# Exploring a minibinder's interface with a hemerythrin family protein

The target, a hemerythrin family protein from Aquificales: MIEFGSELILGIENIDKEHRTLVDMLNHTYKLLKTSDAKDKDKIAEINEFFIGNLIAYVELHLNNEEEFMKSIEYPELSSHKLVHGIFRSEIYNLLPYVERGDPKGYRQALSLSWGWLYNHIARTDKKYAVWAKKHIKF

The starting minibinder, 91 residues long: MSYPYLSKEELKKVKESVEKEAEEKLKKIKEEFKEKKEEGASESDKDILFDLFLKQAIEFYEAFSEYETNPDVIRIQSEQLLKIFDKLEKI

Backbone model:
């Protein structure tokens, strides 16, 4: 389980709320996958609805909102940051067919990518634009 | 803003480092799994290994965070995580 602690807090209210929501969704996906039975059709449908319909859709919304925020403050490294977002999108999209067909390996691999990458992205890469903003922009 | 590229030689060195780190993560997961079984953990083997794997995935991406804008490095990391996961499923 991921705790939403000070390491993940950027000090940008709307973005911090979105990051908290992402952590909650990751923790919920984790709980669903721990109790999953690959032959339980109702459980597989619940996982697919939540992972694809909620978590991945919200990640897309969040990454877009983050890019718009960085654009609005004229963050100099916006292009590099968008590249990092694009790499994540590409890797998660390669896993979606496995998730869609209810493959337990697919679910767990997709969660491990989202879990490991997204945590580090918030804690390290997003922190860079937050630090830059505090030096150059009052908000 | 230019995309930072690695030379063929630099990428080979990074790949070897990622592969070595993956071997260390797998070894650490196996060691911690053995310790949890010896402690009488009631969770299934599959669930214990999954928890340990997710913990190590965070550290694995952190170890190479300086290469986050290089799609080849990210792909190498993702491939190694898949290999770790496949090996854990055989336990």
């Amino acid at each position: 389980m991921i705790e939403f602690g000070s390491e993940l807090i950027l000090g940008i209210e709307n973005i911090d709320k979105e990051h908290r929501t992402l952590v909650d969704m990751l923790n919920h996906t984790y709980k669903l996958l721990k109790t999953s039975d690959a032959k339980d059709k109702d459980k597989i449908a619940e996982i697919n609805e939540f992972f694809i319909g909620n978590l991945i859709a919200y990640v897309e919304l969040h990454l877009n909102n983050e890019e718009e925020f960085m654009k609005s403050i004229e963050y100099p490294e916006l292009s590099s940051h968008k590249l990092v977002h694009g790499i994540f999108r590409s890797e998660i999209y390669n896993l979606l067919p496995y998730v869609e067909r209810g493959d337990p390996k697919g679910y767990r691999q997709a969660l491990s990518l989202s879990w490991g990458w997204l945590y580090n992205h918030i804690a390290r890469t997003d922190k860079k634009y937050a630090v830059w903003a505090k030096k150059h922009i009052k908000f | 803003m230019s995309y930072p590229y690695l030379s063929k030689e630099e990428l080979k060195k990074v790949k070897e480092s990622v592969e070595k780190e993956a071997e260390e993560k797998l070894k650490k997961i196996k060691e911690e799994f053995k310790e949890k079984k010896e402690e009488g953990a009631s969770e299934s083997d599959k669930d214990i290994l999954f928890d340990l794997f997710l913990k190590q995935a965070i550290e694995f991406y952190e170890a190479f965070s300086e290469y986050e804008t290089n799609p080849d490095v990210i792909r190498i990391q993702s491939e190694q995580l898949l290999k770790i996961f496949d090996k854990l499923e055989k336990i």

The site is mostly helical. The binder's second helix lies across target Tyr30, Leu111, Trp115 and Tyr119, with the positively charged Lys34 and Arg108 near one end and Arg124 near the other. The binder loop that follows reaches target Val84, Thr125 and Lys128, and the third helix runs from target Ile87 toward Gln109 and Lys105.

All structures and binding effects here are computed estimates that experiments would have to confirm. Each trial makes one replacement in the incumbent, the best design so far.

## Trial 1: isoleucine 58 to tyrosine

Problem: How is isoleucine 58 to tyrosine, in the second helix, expected to compare with the starting design?

Solution: Binding is likely comparable. Ile58 rests against target Trp115 and Tyr119 and has a backbone hydrogen bond with Asn120. The bulkier tyrosine touches Tyr119 and Asn120 but gives up Trp115 and that bond, at no evident cost. Isoleucine stays.

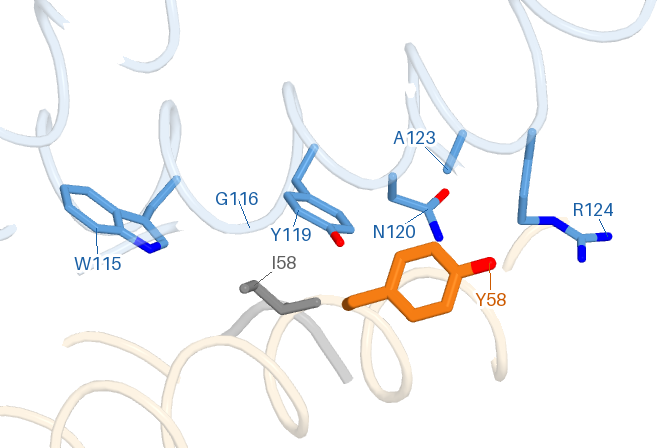
Isoleucine 58 (gray) to tyrosine (orange), with target residues including Trp115, Tyr119 and Asn120 in blue. Only one of the repeated predictions is pictured each time, with dashes for its possible hydrogen bonds; the description keeps to bonds found in a majority of the models.

## Trial 2: isoleucine 58 to leucine

Problem: Does isoleucine 58 to leucine make this a weaker binder?

Solution: No, predicted binding is about the same, and the incumbent stands. Leucine, a hydrocarbon of equal size, keeps the contacts with target Trp115 and Tyr119, though not the bond with Asn120. Branching seems to matter little here.

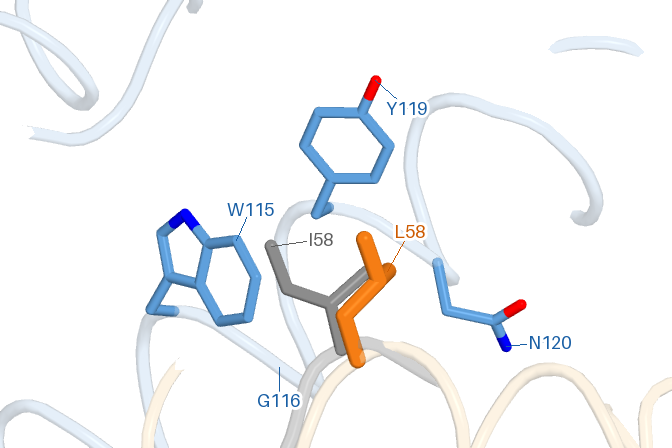
Isoleucine 58 to leucine, beside target Trp115, Tyr119 and Asn120.

## Trial 3: leucine 82 to aspartate

Problem: Does the binder lose affinity with leucine 82 to aspartate, in the third helix?

Solution: No, it gains predicted affinity, and Asp82 is carried forward. Leu82 lies against target Gln109, which aspartate only grazes. Removing a greasy group from beside a polar amide may help, but no new contact accounts for the gain.

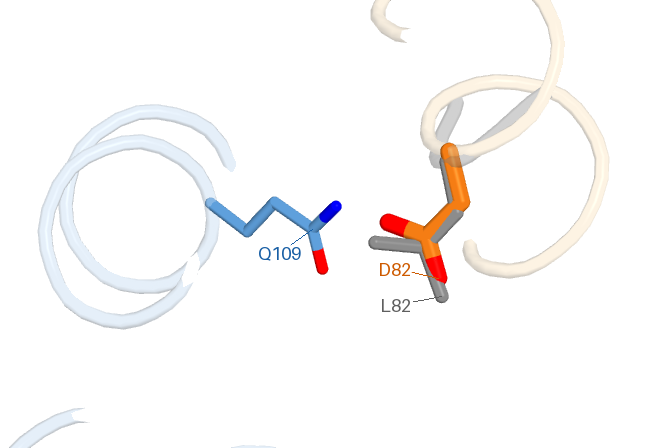
Leucine 82 to aspartate, near target Gln109.

## Trial 4: glutamate 62 to arginine

Problem: What is the expected outcome of glutamate 62 to arginine, in the second helix?

Solution: Binding is likely similar to the incumbent's, so glutamate stays. Glu62 forms a salt bridge with target Arg124. Arginine instead pairs with target Glu7 and hydrogen bonds to Asn120, and these new partners may offset the lost one.

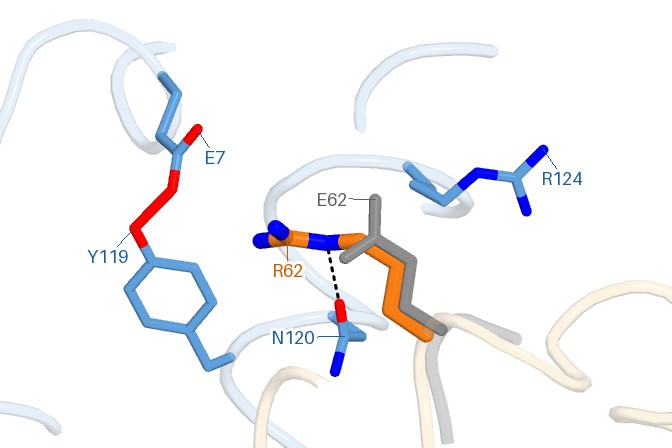
Glutamate 62 to arginine, with target Glu7, Asn120 and Arg124.

## Trial 5: glutamate 62 to glutamine

Problem: Does glutamate 62 to glutamine weaken binding?

Solution: No, computed binding is essentially unchanged. The neutral amide loses the salt bridge to target Arg124 and merely brushes Asn120, suggesting that the bridge is dispensable. The incumbent remains.

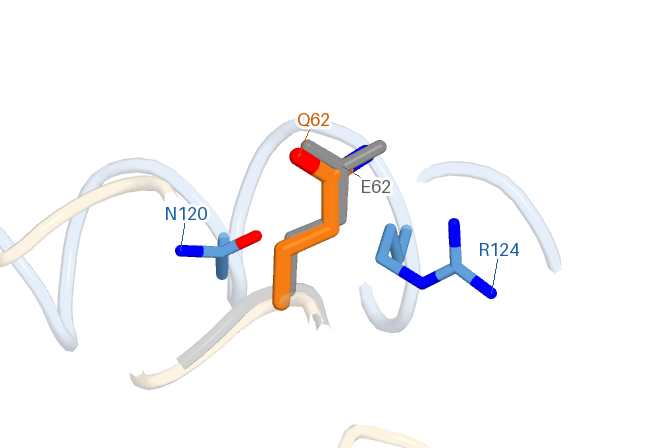
Glutamate 62 to glutamine, near target Asn120 and Arg124.

## Trial 6: isoleucine 58 to methionine

Problem: Does isoleucine 58 to methionine cost affinity?

Solution: No, modelled affinity is preserved. Flexible methionine retains isoleucine's contacts with target Trp115, Tyr119 and Asn120 and adds Gly116. This patch apparently accepts several largely hydrophobic shapes without preference, and Ile58 stays.

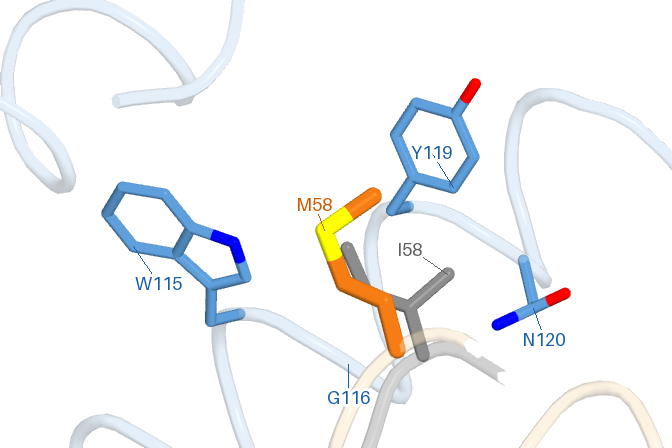
Isoleucine 58 to methionine, with target Trp115, Gly116, Tyr119 and Asn120.

## Trial 7: glutamate 68 to alanine

Problem: How should glutamate 68 to alanine, in the loop, compare with the incumbent?

Solution: Binding is likely comparable. Glu68 touches target Val84, hydrogen bonds to Thr125 and forms a salt bridge with Lys128. Alanine has only a backbone hydrogen bond with Thr125. Gains elsewhere, including a salt bridge from binder Asp47 to target Arg108, may compensate. Glutamate is retained.

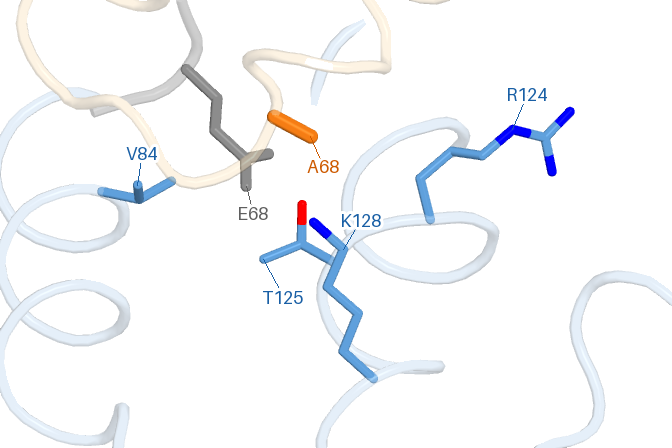
Glutamate 68 to alanine, beside target Val84, Thr125 and Lys128.

## Trial 8: aspartate 51 to glutamate

Problem: Does aspartate 51 to glutamate, in the second helix, make a weaker binder?

Solution: No, predicted binding holds level. Asp51 hydrogen bonds to target Tyr30 and pairs with Lys34. The longer glutamate loses both interactions and only skims target Met1 and Tyr30. The contacts do not explain this tolerance. Asp51 stays.

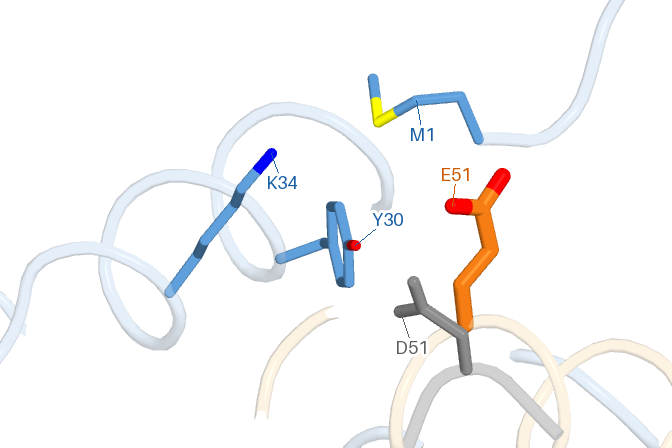
Aspartate 51 to glutamate, with target Met1, Tyr30 and Lys34.

## Trial 9: glutamate 89 to methionine

Problem: Is affinity lost with glutamate 89 to methionine, near the end of the third helix?

Solution: No, it is predicted to be preserved. Both side chains scarcely reach target Arg108, so removing the charge probably disturbs little. The incumbent is unchanged.

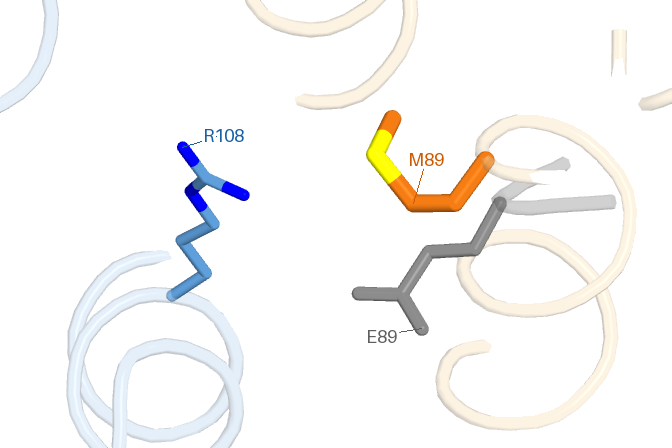
Glutamate 89 to methionine, near target Arg108.

## Trial 10: threonine 69 to tyrosine

Problem: What should we expect from threonine 69 to tyrosine, in the loop?

Solution: Binding likely matches the incumbent's. Thr69 sits at the fringe of target Ser80, Leu83, Val84 and Ile87. The larger ring settles against Ser80 and Val84, but the closer contact brings no clear benefit, so threonine remains.

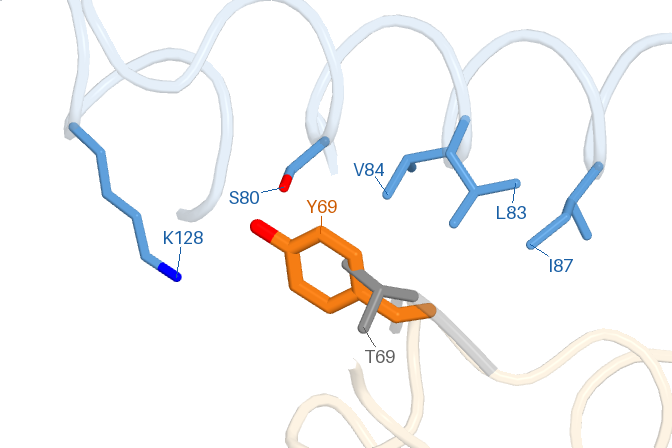
Threonine 69 to tyrosine, with target Ser80, Leu83, Val84 and Ile87.

## Trial 11: glutamate 68 to lysine

Problem: Does glutamate 68 to lysine weaken the binder?

Solution: Yes, predicted binding is weaker, and the replacement is dropped. Lysine still touches target Val84 and hydrogen bonds to Thr125, but it puts a positive charge beside Lys128, plausibly turning attraction into repulsion. Binder Asp51 also loses its salt bridge to target Lys34.

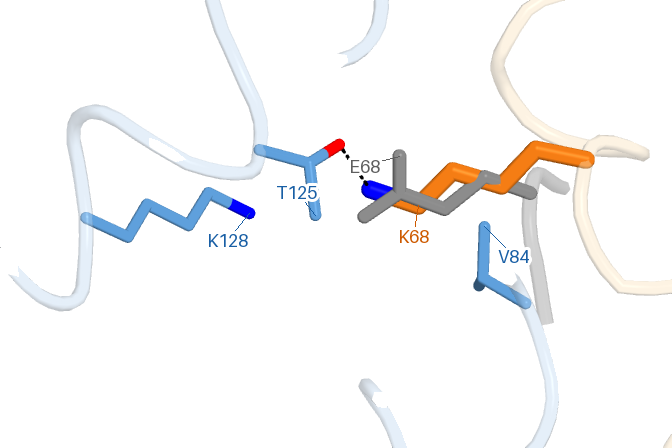
Glutamate 68 to lysine, beside target Val84, Thr125 and Lys128.

## Trial 12: proline 71 to alanine

Problem: Does the binder lose affinity with proline 71 to alanine, early in the third helix?

Solution: No, it makes a large predicted gain, and Ala71 joins Asp82 in the incumbent. Both proline and alanine contact target Ile87, while binder Arg75 newly meets target Glu91. Proline's ring constrains the backbone, so alanine may let the helix seat better, although the contacts alone hardly explain so large an effect.

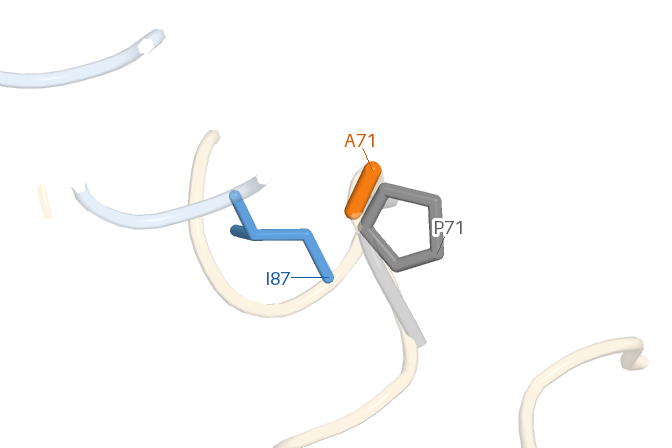
Proline 71 to alanine, next to target Ile87.

## Trial 13: phenylalanine 85 to methionine

Problem: How is phenylalanine 85 to methionine, in the third helix, expected to fare?

Solution: Binding is likely comparable, so Phe85 stays. Its ring lies against target Lys105 and Arg108, whose long stems offer nonpolar surface. Methionine keeps only Arg108, and a new hydrogen bond from binder Asp82 to target Gln109 may make up the difference.

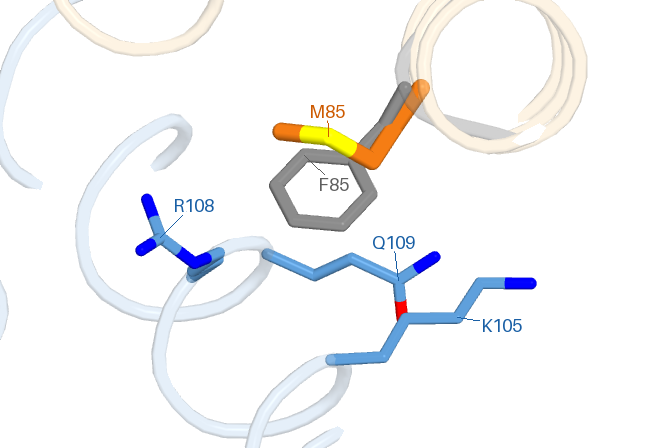
Phenylalanine 85 to methionine, with target Lys105, Arg108 and Gln109.

## Trial 14: isoleucine 74 to phenylalanine

Problem: Does isoleucine 74 to phenylalanine, in the third helix, weaken binding?

Solution: No, modelled binding hardly moves, and Ile74 stays. The ring keeps isoleucine's contacts with target Ile87 and Glu91 and adds Phe88, Leu113 and Trp117. However, binder Leu54 and Tyr61 lose touch with target Leu111 and Leu113, respectively, and binder Ser65 loses its hydrogen bond to target Arg124. Gains and losses may cancel.

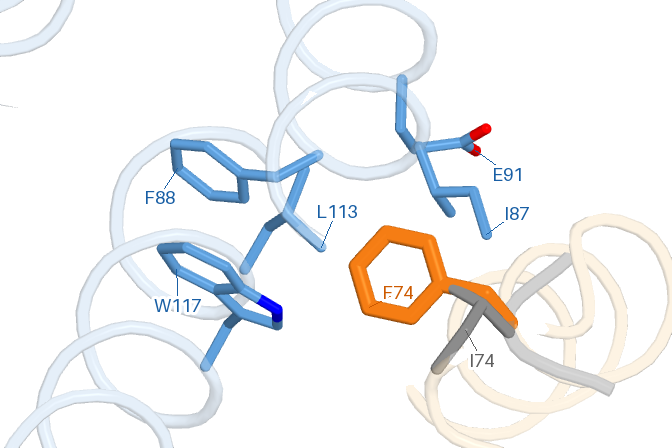
Isoleucine 74 to phenylalanine, among target Ile87, Phe88, Glu91, Leu113 and Trp117.

## Trial 15: glutamate 68 to asparagine

Problem: Does glutamate 68 to asparagine cost affinity?

Solution: Yes, predicted affinity falls sharply, so Glu68 remains. The shorter, neutral asparagine loses the salt bridge to target Lys128 and the hydrogen bond to Thr125, and barely reaches Val84. Since alanine is tolerated, the missing bridge cannot be the whole reason. An amide left without a partner may add a penalty.

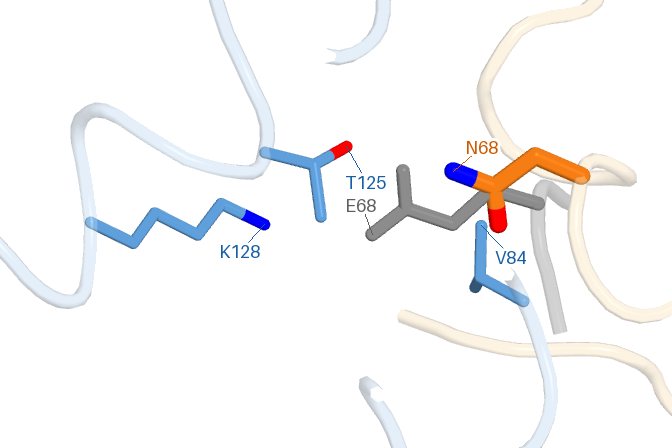
Glutamate 68 to asparagine, near target Val84, Thr125 and Lys128.

## Trial 16: glutamate 62 to lysine

Problem: What is the expected outcome of glutamate 62 to lysine?

Solution: Binding is likely much impaired, and the incumbent stands. Lysine trades the salt bridge with target Arg124 for simple contact with Asn120, and binder Asp51 loses its bridge to target Lys34. Arginine loses both bridges too, but finds target Glu7. A positive charge near Arg124 may therefore be costly when it goes unpaired.

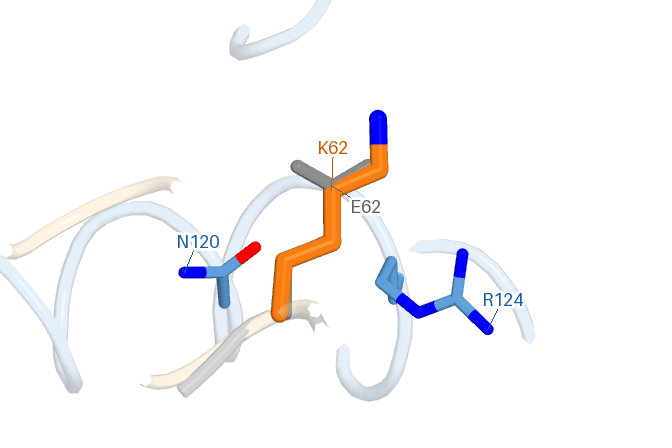
Glutamate 62 to lysine, beside target Asn120 and Arg124.

## Trial 17: glutamate 68 to aspartate

Problem: Does glutamate 68 to aspartate make this a weaker binder?

Solution: Yes, it is predicted to be far weaker and is discarded. One carbon shorter, aspartate still hydrogen bonds to target Thr125 but loses Val84 and the salt bridge to Lys128. Like asparagine, it may bring a polar group into the interface without the reach to satisfy it fully.

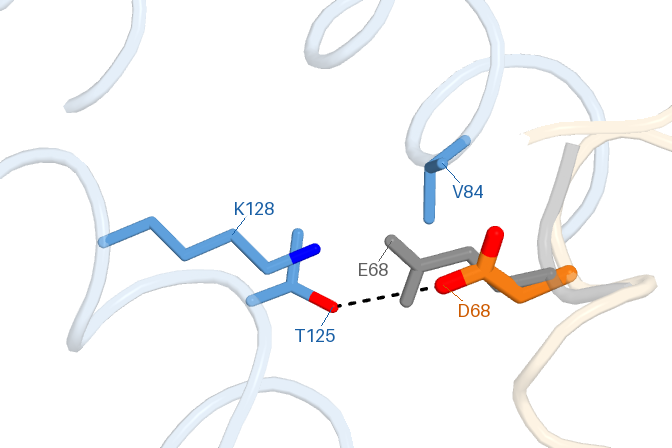
Glutamate 68 to aspartate, with target Val84, Thr125 and Lys128.

## Trial 18: aspartate 82 to arginine

Problem: Is affinity lost with aspartate 82 to arginine?

Solution: No, computed affinity rises, and Arg82 enters the incumbent. Where aspartate only grazes target Gln109, arginine lies against both Gln109 and Tyr98. Binder Lys46 also gains a backbone hydrogen bond, and Asp47 a salt bridge, with target Arg108, though some packing is lost elsewhere. With aspartate outdoing leucine and arginine outdoing aspartate, polarity and then reach may be what helps.

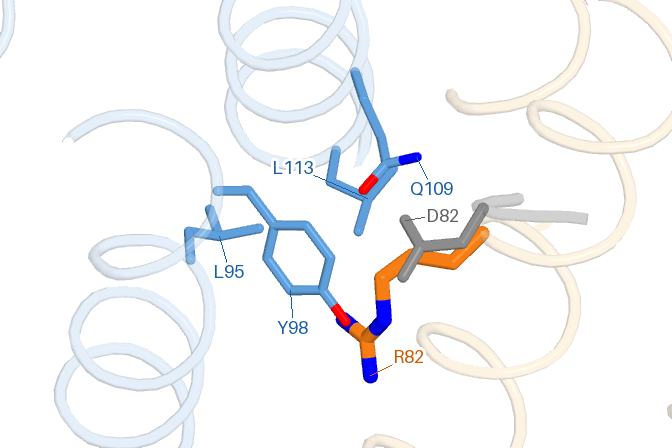
Aspartate 82 to arginine, with target Leu95, Tyr98, Gln109 and Leu113.

## Trial 19: leucine 81 to phenylalanine

Problem: How should leucine 81 to phenylalanine, in the third helix, compare with the incumbent?

Solution: Binding is likely far poorer, so leucine stays. Leu81 meets target Leu113, whereas the ring meets Ser112. Binder Phe53 also loses target Leu113, binder Ile74 loses target Glu91, and binder Lys46 loses its bond with target Arg108. The rigid ring probably fits poorly and unsettles both contacting helices.

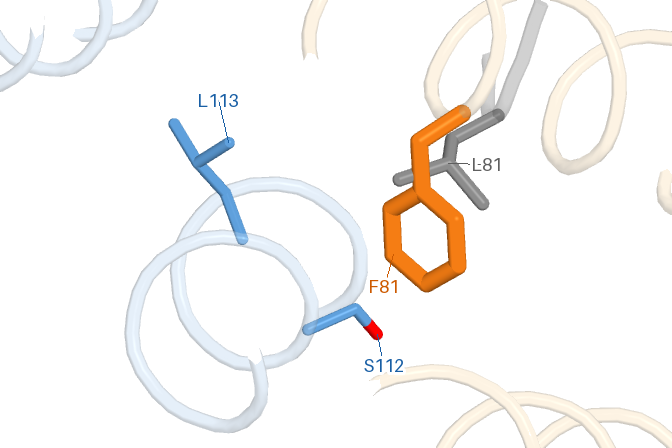
Leucine 81 to phenylalanine, beside target Ser112 and Leu113.

## What the target wants from a binder

The best design carries proline 71 to alanine and leucine 82 to arginine, the latter by way of aspartate. It is predicted to bind far better than the start, and its interface is modelled with confidence.

Its sequence: MSYPYLSKEELKKVKESVEKEAEEKLKKIKEEFKEKKEEGASESDKDILFDLFLKQAIEFYEAFSEYETNADVIRIQSEQLRKIFDKLEKI

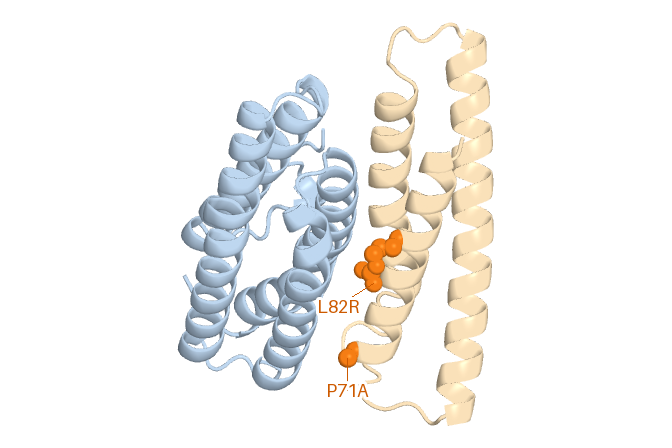
The final complex, with the target pale blue, the binder pale orange and side chains that differ from the start as orange spheres.

In the modelled complex, binder Phe50, Phe53, Leu54, Ile58 and Tyr61 form a hydrophobic face over target Tyr30 and the stretch from Leu111 to Tyr119. Of these, only position 58 is varied, and it accepts leucine, methionine or tyrosine. Around this face, acidic binder residues pair with target Lys34, Lys105, Arg108, Arg124 and Lys128, though several of these pairings appear individually dispensable.

On the binder's third helix, the predictions favor alanine over proline at 71, leucine at 81 against target Leu113, and the long, polar arginine at 82 beside target Tyr98 and Gln109. In the loop, they favor keeping glutamate at 68, which spans target Val84, Thr125 and Lys128, although alanine does about as well.

They argue against lysine, asparagine or aspartate at binder position 68, lysine at 62 and phenylalanine at 81. Aromatic rings at 69 or 74 touch more of the target but offer no predicted advantage.